A protein surface that mixes charged side chains with small hydrophobic ones sets a binder two tasks. It must cover the nonpolar patches, and it must leave each nearby charge either in water or beside a suitable partner. The site considered here, on an acylphosphatase from Micrococcales, spreads such a mixture across a helix and its neighboring strands and loops.

The target sequence is: MTGDGPRDRRDEGALRALVHGHVQGVGFRWATRRRAGALGLECDAQNLPDGTVLVTARGPVDTVAELLAWLRGGSTPGHVTRVDVDEV

The binder is a nanobody, whose framework carries the loops CDR1, CDR2 and CDR3. Its starting sequence is: EVQLVESGGGLVQPGGSLTLSCAASGFTYRIPFTAWYRQAPGKKRELVAGIWSRGTINYMDSVKGRFTISRDNAKNSVYLQMNSLRAEDTAVYYCATIFASRGSSGILVLYELWGQGTLVTVSS

Folding the sequences together gives this model.
Amino acid sequence: MTGDGPRDRRDEGALRALVHGHVQGVGFRWATRRRAGALGLECDAQNLPDGTVLVTARGPVDTVAELLAWLRGGSTPGHVTRVDVDEV
Amino acid sequence: EVQLVESGGGLVQPGGSLTLSCAASGFTYRIPFTAWYRQAPGKKRELVAGIWSRGTINYMDSVKGRFTISRDNAKNSVYLQMNSLRAEDTAVYYCATIFASRGSSGILVLYELWGQGTLVTVSS
């Protein structure tokens, strides 16, 4: 029942987010990976052909939520207009 | 099925007070973060105050000491007490929740839900 330390799967969270706005070519992917790394998350950020950035992340659910809050209202490069969260 | 119901906005004189409330219904999920955002005409939406499930609270600098966010877990409600209101606090205030539910893999999947907004006007 009990997990081991910070990787207890009961508290493991995941995020798949499509980030809209002026987010390509402005350092957004690098900033996202840097923020996620500082939070201790597994993270990828990938430009898509439609101009969005796909952000995926895994780690403790509260910490993944911190990244999502940052994507919506933090000091991100560029200008985020919408974040669509998909099921992982 | 999950809904946020906001209330408490209105017209108030400078120096006055209002309490905004945000009630979540139908929640049996983990709620890592709830926050109040505001948007004034012609400005970007900004985070006013947030409360994390682990108890951490963040405020924007201009509201520190005047606004208080709090949570009642039994009622699944979050409140924003706004004191010493100023004209520049005039905005539509939105409650937003990050919640988590278990996906098919057993991993918690994050979702976001926003209220419809409630207008706060501070005017003499």

None of these binders has been made or assayed, so all structures and binding effects are predictions. Residues are numbered sequentially along each chain, without an antibody numbering scheme. Each variant is built on and compared with the current lead, the best design so far.

The sequence containing R54->G is predicted to bind about as tightly as the starting design. In CDR2, R54 lies against target D62 and forms a salt bridge with it, whereas glycine makes no lasting contact. The ion pair may gain little over leaving both charges in water. The lead keeps R54.

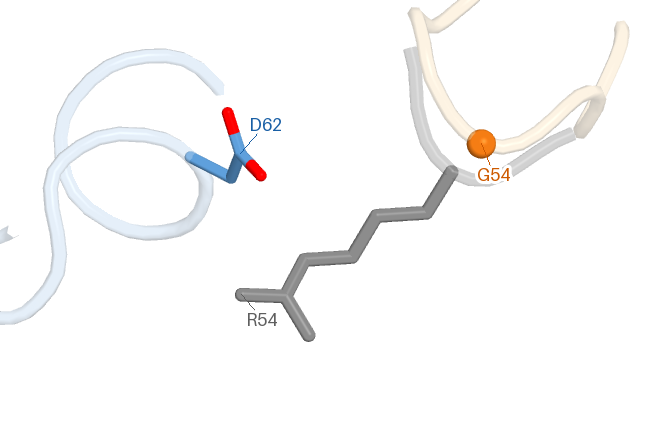
R54->G beside target D62, with the old side chain in gray, the new one in orange and target residues in blue. Here and below, any dashes link polar atoms that lie close in one sampled model; the text goes by what most predictions agree on, which may be fewer bonds.

Benchmarked against the current lead, the S105->Y variant ranks lower for predicted binding. S105 in CDR3 only grazes target R9. The tyrosine variant cannot be placed reliably on the target, so no contacts explain the decline, and serine stays.

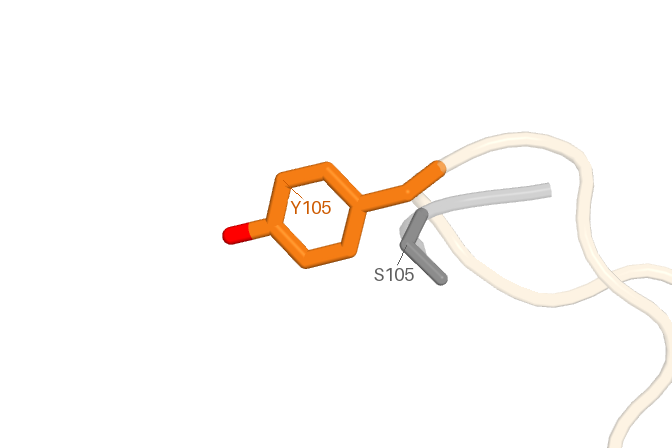
S105->Y, with no target residue near enough to be drawn.

With S105->Y and V109->F together, the modelled association seems to hold. Y105 has no stable partner. Further along CDR3, V109 skims target A14, E87 and V88, while F109 rests against A14. Binder I107 gains contact with target R58, and binder R102 loses its hold on target R10. Since the tyrosine alone is unfavorable, phenylalanine appears to compensate, perhaps by covering more nonpolar surface. Neither swap is carried forward.

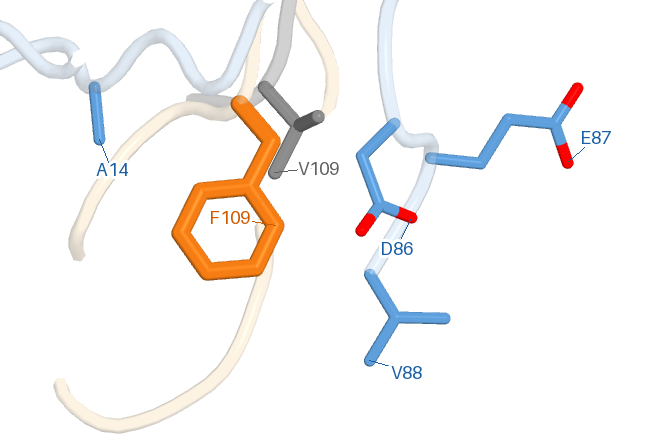
V109->F with target A14, D86, E87 and V88.

The swap L108->I is expected to weaken the complex. In CDR3, L108 lies against target D11 and V61, and its backbone hydrogen-bonds to those of target E12 and A14. Isoleucine branches closer to the backbone and might fit this arrangement poorly, although its model is too uncertain to show that. Leucine remains.

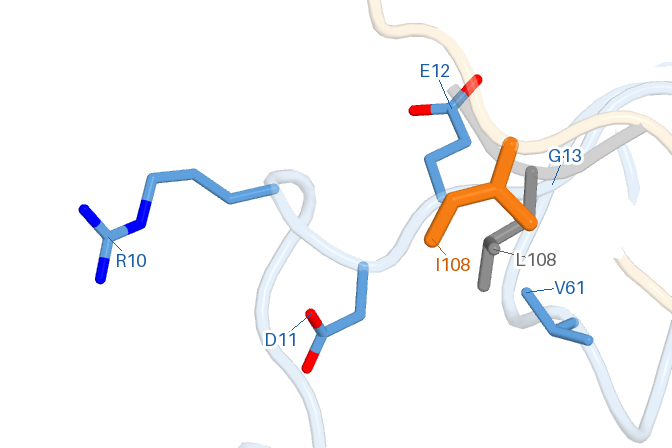
L108->I with target R10, D11, E12, G13 and V61.

Were the binder to take on L108->Y, the predicted result would be little change in binding. Tyrosine preserves the packing with target D11 and V61 and the backbone bonds to E12 and A14. A larger residue evidently fits, which suggests that the difficulty with isoleucine is one of shape. The lead is unchanged.

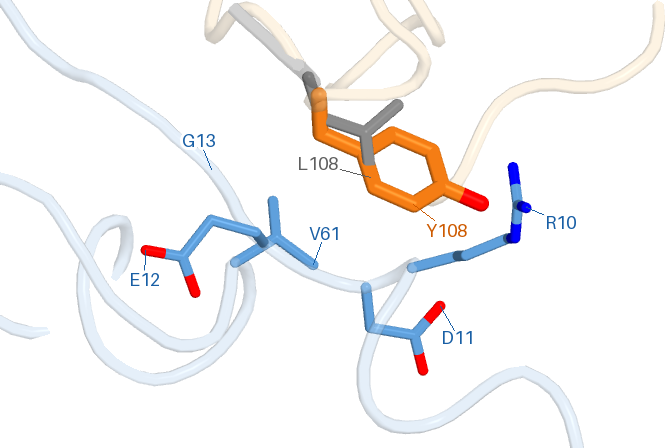
L108->Y with target R10, D11, E12, G13 and V61.

The sequence containing S105->I is predicted to bind more loosely and is set aside. Serine's glancing contact with target R9 offers little explanation, and the variant has no dependable bound structure. As tyrosine alone also fares worse, this loop position may prefer a small, polar residue.

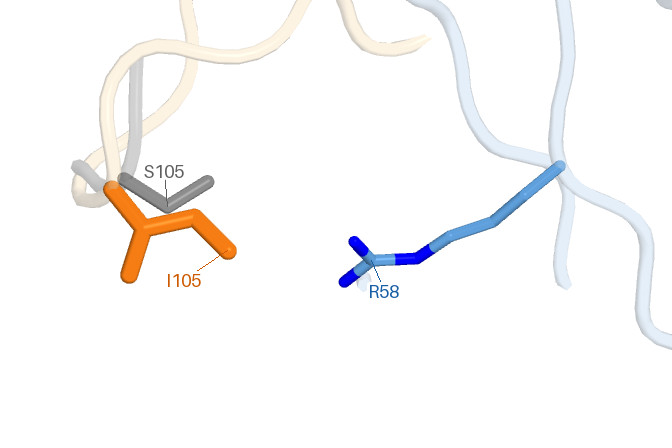
S105->I near target R58.

Measured against the current lead in the models, the R30->G variant ranks about equally for binding. R30 in CDR1 forms salt bridges with target D11 and D62 and touches V61, and glycine sustains none of this. As at binder position 54, the cost of ordering and desolvating an arginine may cancel much of its attraction. R30 is retained.

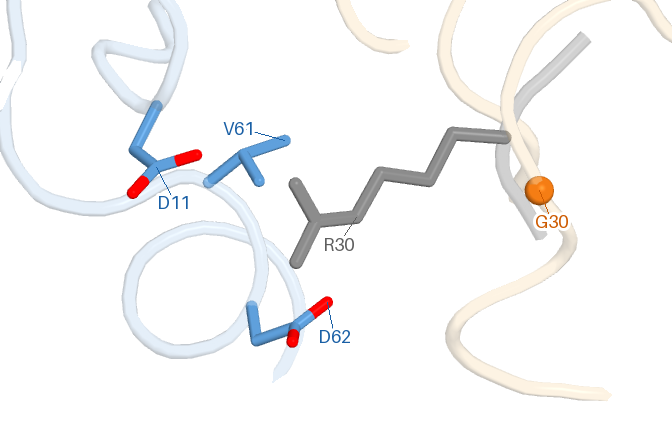
R30->G with target D11, V61 and D62.

With P32->Y, the modelled association seems to improve. Proline in CDR1 sits against D62 and A65 of the target helix, and tyrosine keeps both contacts while reaching V61. Covering that valine with an aromatic ring plausibly outweighs two accompanying losses, the salt bridge from binder R30 to target D62 and the packing of binder R102 against target R10. This variant becomes the current lead.

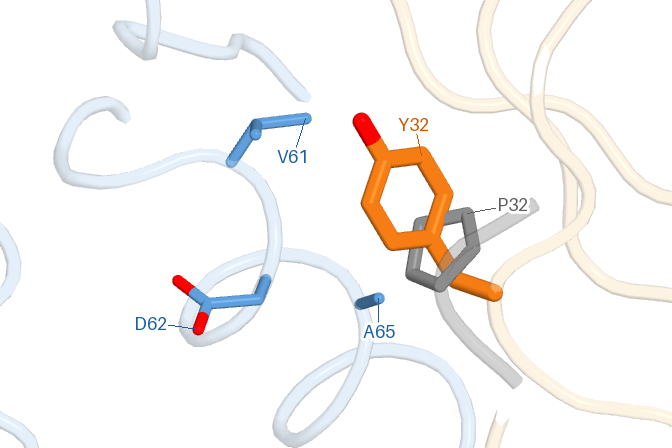
P32->Y with target V61, D62 and A65.

The pair F33->Y and S101->K is expected to strengthen the complex. Either ring at CDR1 position 33 rests on target A69, and neither residue at CDR3 position 101 makes a persistent contact here, so the contacts do not explain the gain. The added hydroxyl may suit a partly exposed site, or lysine may complement the acidic target, but their effects cannot be separated. Both swaps enter the lead.

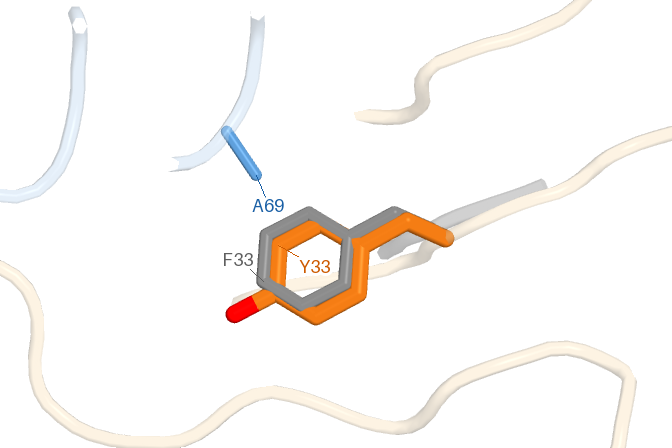
F33->Y beside target A69.

Were the binder to take on Y32->V, the result would be a predicted loss of binding. Valine touches target D62 and A65, as proline does, but no longer reaches V61. A salt bridge gained between binder R30 and target D11 does not make up the difference. The comparison supports the inference that reaching V61 matters, and Y32 stays.

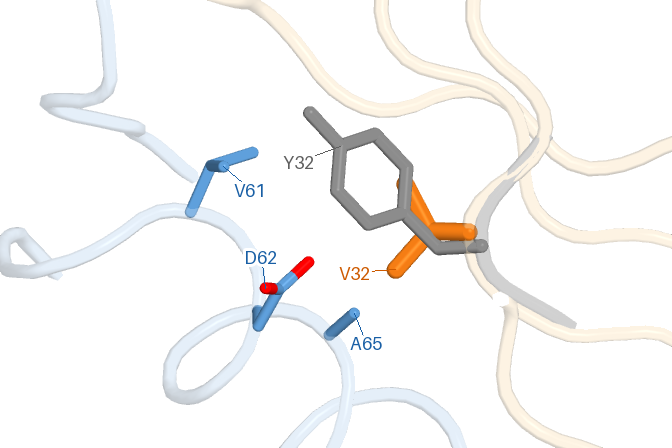
Y32->V with target V61, D62 and A65.

The sequence containing W52->T and I98->V is predicted to bind more tightly. In CDR2, tryptophan spans target A65, E66 and A69, whereas threonine touches E66 and hydrogen-bonds to it. In CDR3, isoleucine meets target A65, L68 and A69, while valine keeps only L68.

Contacts also change beyond these smaller side chains. Target R72 gains packing from binder Y33 and framework L47, plus a hydrogen bond from framework Y37. Meanwhile binder Y32 leaves target A65, binder K44 leaves target H79, and binder R54 loses its salt bridge to target D62. Removing bulk may let the nanobody settle more favorably along the helix, though neither swap can be credited alone. Both are carried forward.

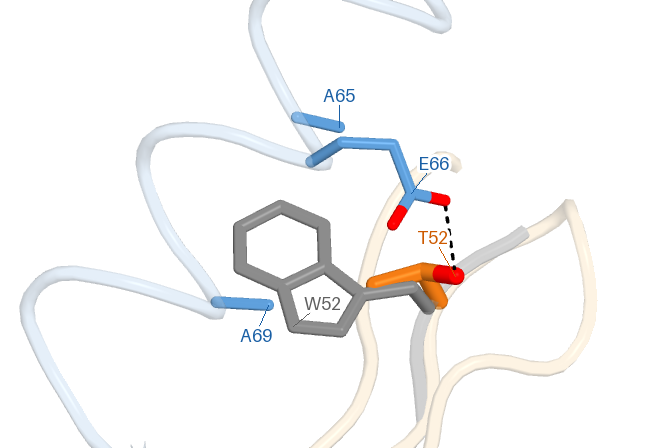
W52->T with target A65, E66 and A69, the old binder overlaid on the new pose.

Benchmarked against the current lead, the variant with L108->Q and L110->Y ranks far lower for predicted binding. Q108 retains contact with target V61 and the backbone bond to A14, but loses D11 and the bond to E12. Binder L110 pairs with the backbone of target A14 and nestles against L15 and V64. Y110 gives up that pairing and L15, instead touching target G13, A14, V61 and V64 and hydrogen-bonding to the V61 backbone.

The binder shifts, gaining contacts with target G73 and E87 while its Y33, Y37 and L47 all release target R72. Disrupted strand pairing is a plausible cause, but the share of each swap is unknown. Both leucines stay.

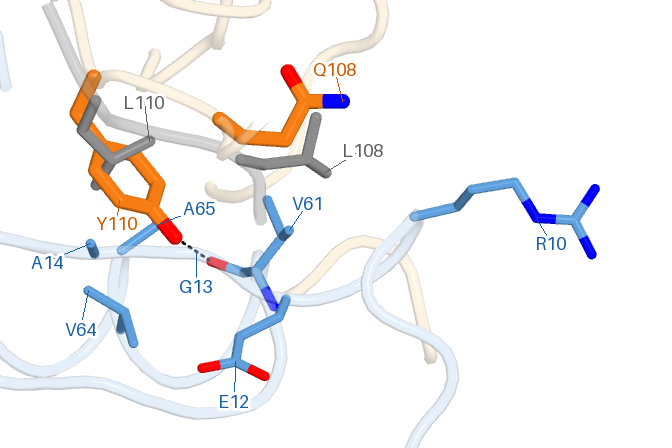
L108->Q and L110->Y with target R10, E12, G13, A14, V61 and V64.

With T56->Y, the modelled association seems to deteriorate sharply. T56 in CDR2 hydrogen-bonds to target E66, whereas tyrosine lies against E66 and A69. Binder T52 also loses its bond to E66, so the ring probably covers a carboxylate while depriving it of polar partners. New contacts from binder N58 to the target A69 backbone and from binder R102 to target R10 do not compensate, and the lead keeps T56.

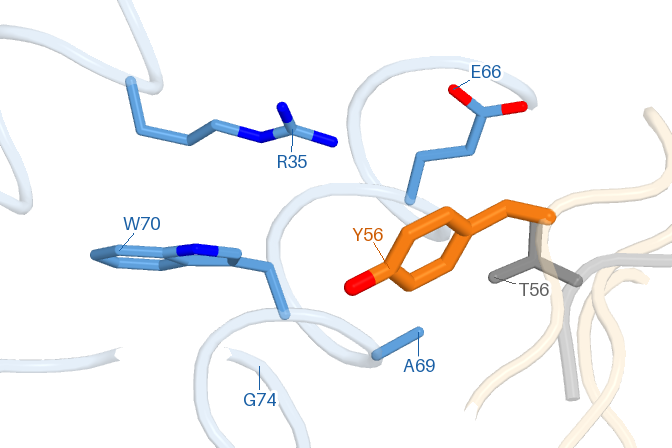
T56->Y with target R35, E66, A69, W70 and G74.

The swap G103->D is expected to strengthen the complex. Neither residue at this CDR3 position engages the target consistently, and framework W114 loses a hydrogen bond to target E87, so the contacts leave the gain unexplained. Aspartate might restrict a flexible loop to a useful shape. D103 joins the current lead.

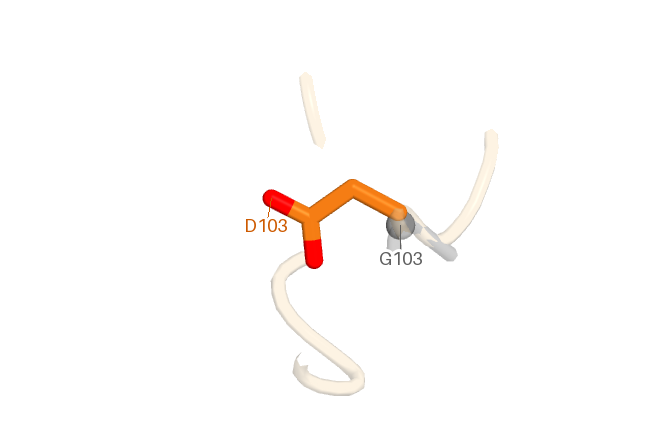
G103->D, with no target residue near enough to be drawn.

Were the binder to take on T52->K, the predicted result would be a large loss of binding. In place of threonine's hydrogen bond to target E66, lysine forms a salt bridge with it, hydrogen-bonds to T63 and lies along D62, T63 and E66. Yet the binder moves. Its Y33 and Y37 leave target R72 for other helix residues, and its R30 loses the salt bridge that the lead makes with target D62. The long side chain seems to secure local contacts at the expense of the overall fit, so T52 remains.

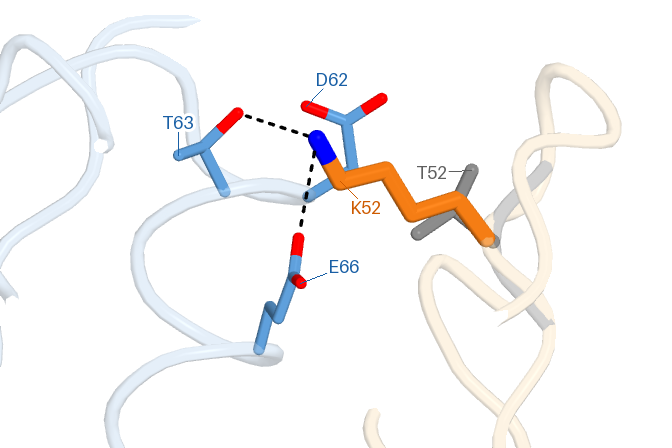
T52->K with target D62, T63 and E66, the old binder overlaid on the new pose.

The sequence containing S53->G is predicted to bind with roughly unchanged tightness. Serine in CDR2 hydrogen-bonds to target D62, and glycine has no lasting contact. Water may replace the hydroxyl at little cost, in keeping with the other dispensable polar contacts to D62. The lead keeps S53.

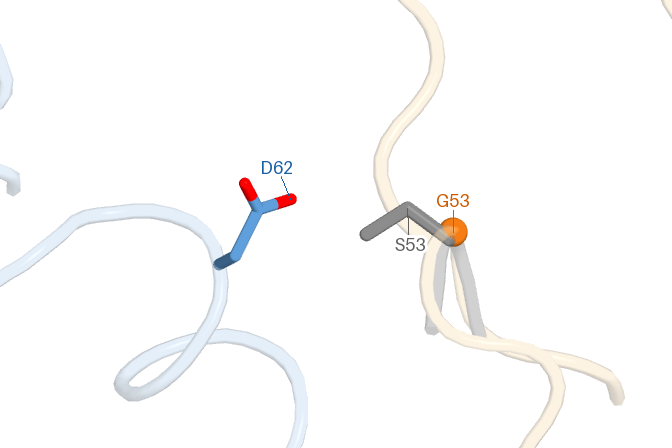
S53->G beside target D62.

Compared with the current lead, the I107->S variant ranks lower for predicted binding. I107 in CDR3 covers target E12, G13 and A14, while serine merely brushes target R58. Binder L108 trades its backbone bond to target E12 for simple packing, and binder L110 gains contact with target V61. The hydrophobic side chain probably shields and steadies the paired backbones, and I107 is retained.

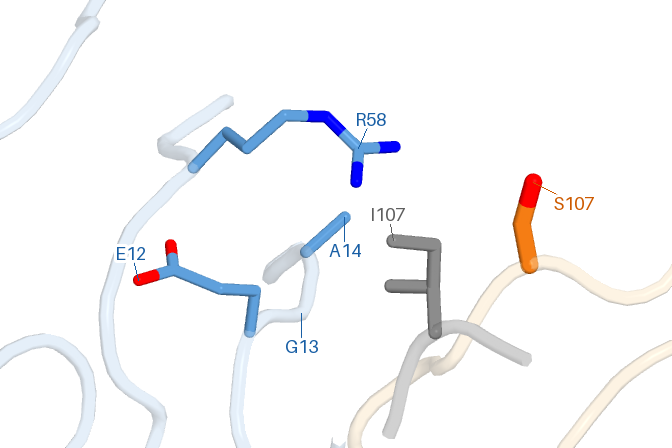
I107->S with target E12, G13, A14 and R58.

The best design overall carries P32->Y, F33->Y, W52->T, I98->V, S101->K and G103->D. It ranks far above the start for predicted binding, and its interface is modelled with confidence.

Its sequence is: EVQLVESGGGLVQPGGSLTLSCAASGFTYRIYYTAWYRQAPGKKRELVAGITSRGTINYMDSVKGRFTISRDNAKNSVYLQMNSLRAEDTAVYYCATVFAKRDSSGILVLYELWGQGTLVTVSS

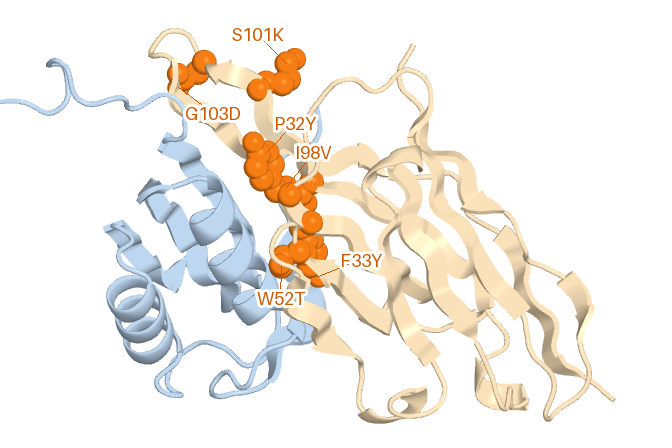
The final complex, with the target in pale blue, the binder in pale orange and side chains that differ from the start as orange spheres.

The predictions favor a binder that pairs CDR3 with the target strand at E12 and A14 and supports that pairing with hydrophobic side chains. These are isoleucine at binder position 107, leucine or tyrosine at 108, and leucine at 110. Along the target helix, they favor an aromatic residue at binder position 32 that reaches target V61, and compact hydrogen-bond donors at 52 and 56 for target E66. The smaller pair T52 and V98 accompanies a fit in which binder Y33, Y37, L47 and E112 surround target R72. Binder D103, and K101 together with Y33, are also favored, for less evident reasons.

The models disfavor lysine at binder position 52, tyrosine at 56, a lone bulky swap at 105, serine at 107, isoleucine at 108, and glutamine at 108 combined with tyrosine at 110. Individual polar contacts to target D62 appear dispensable, and a new salt bridge is unlikely to help if it displaces the rest of the interface.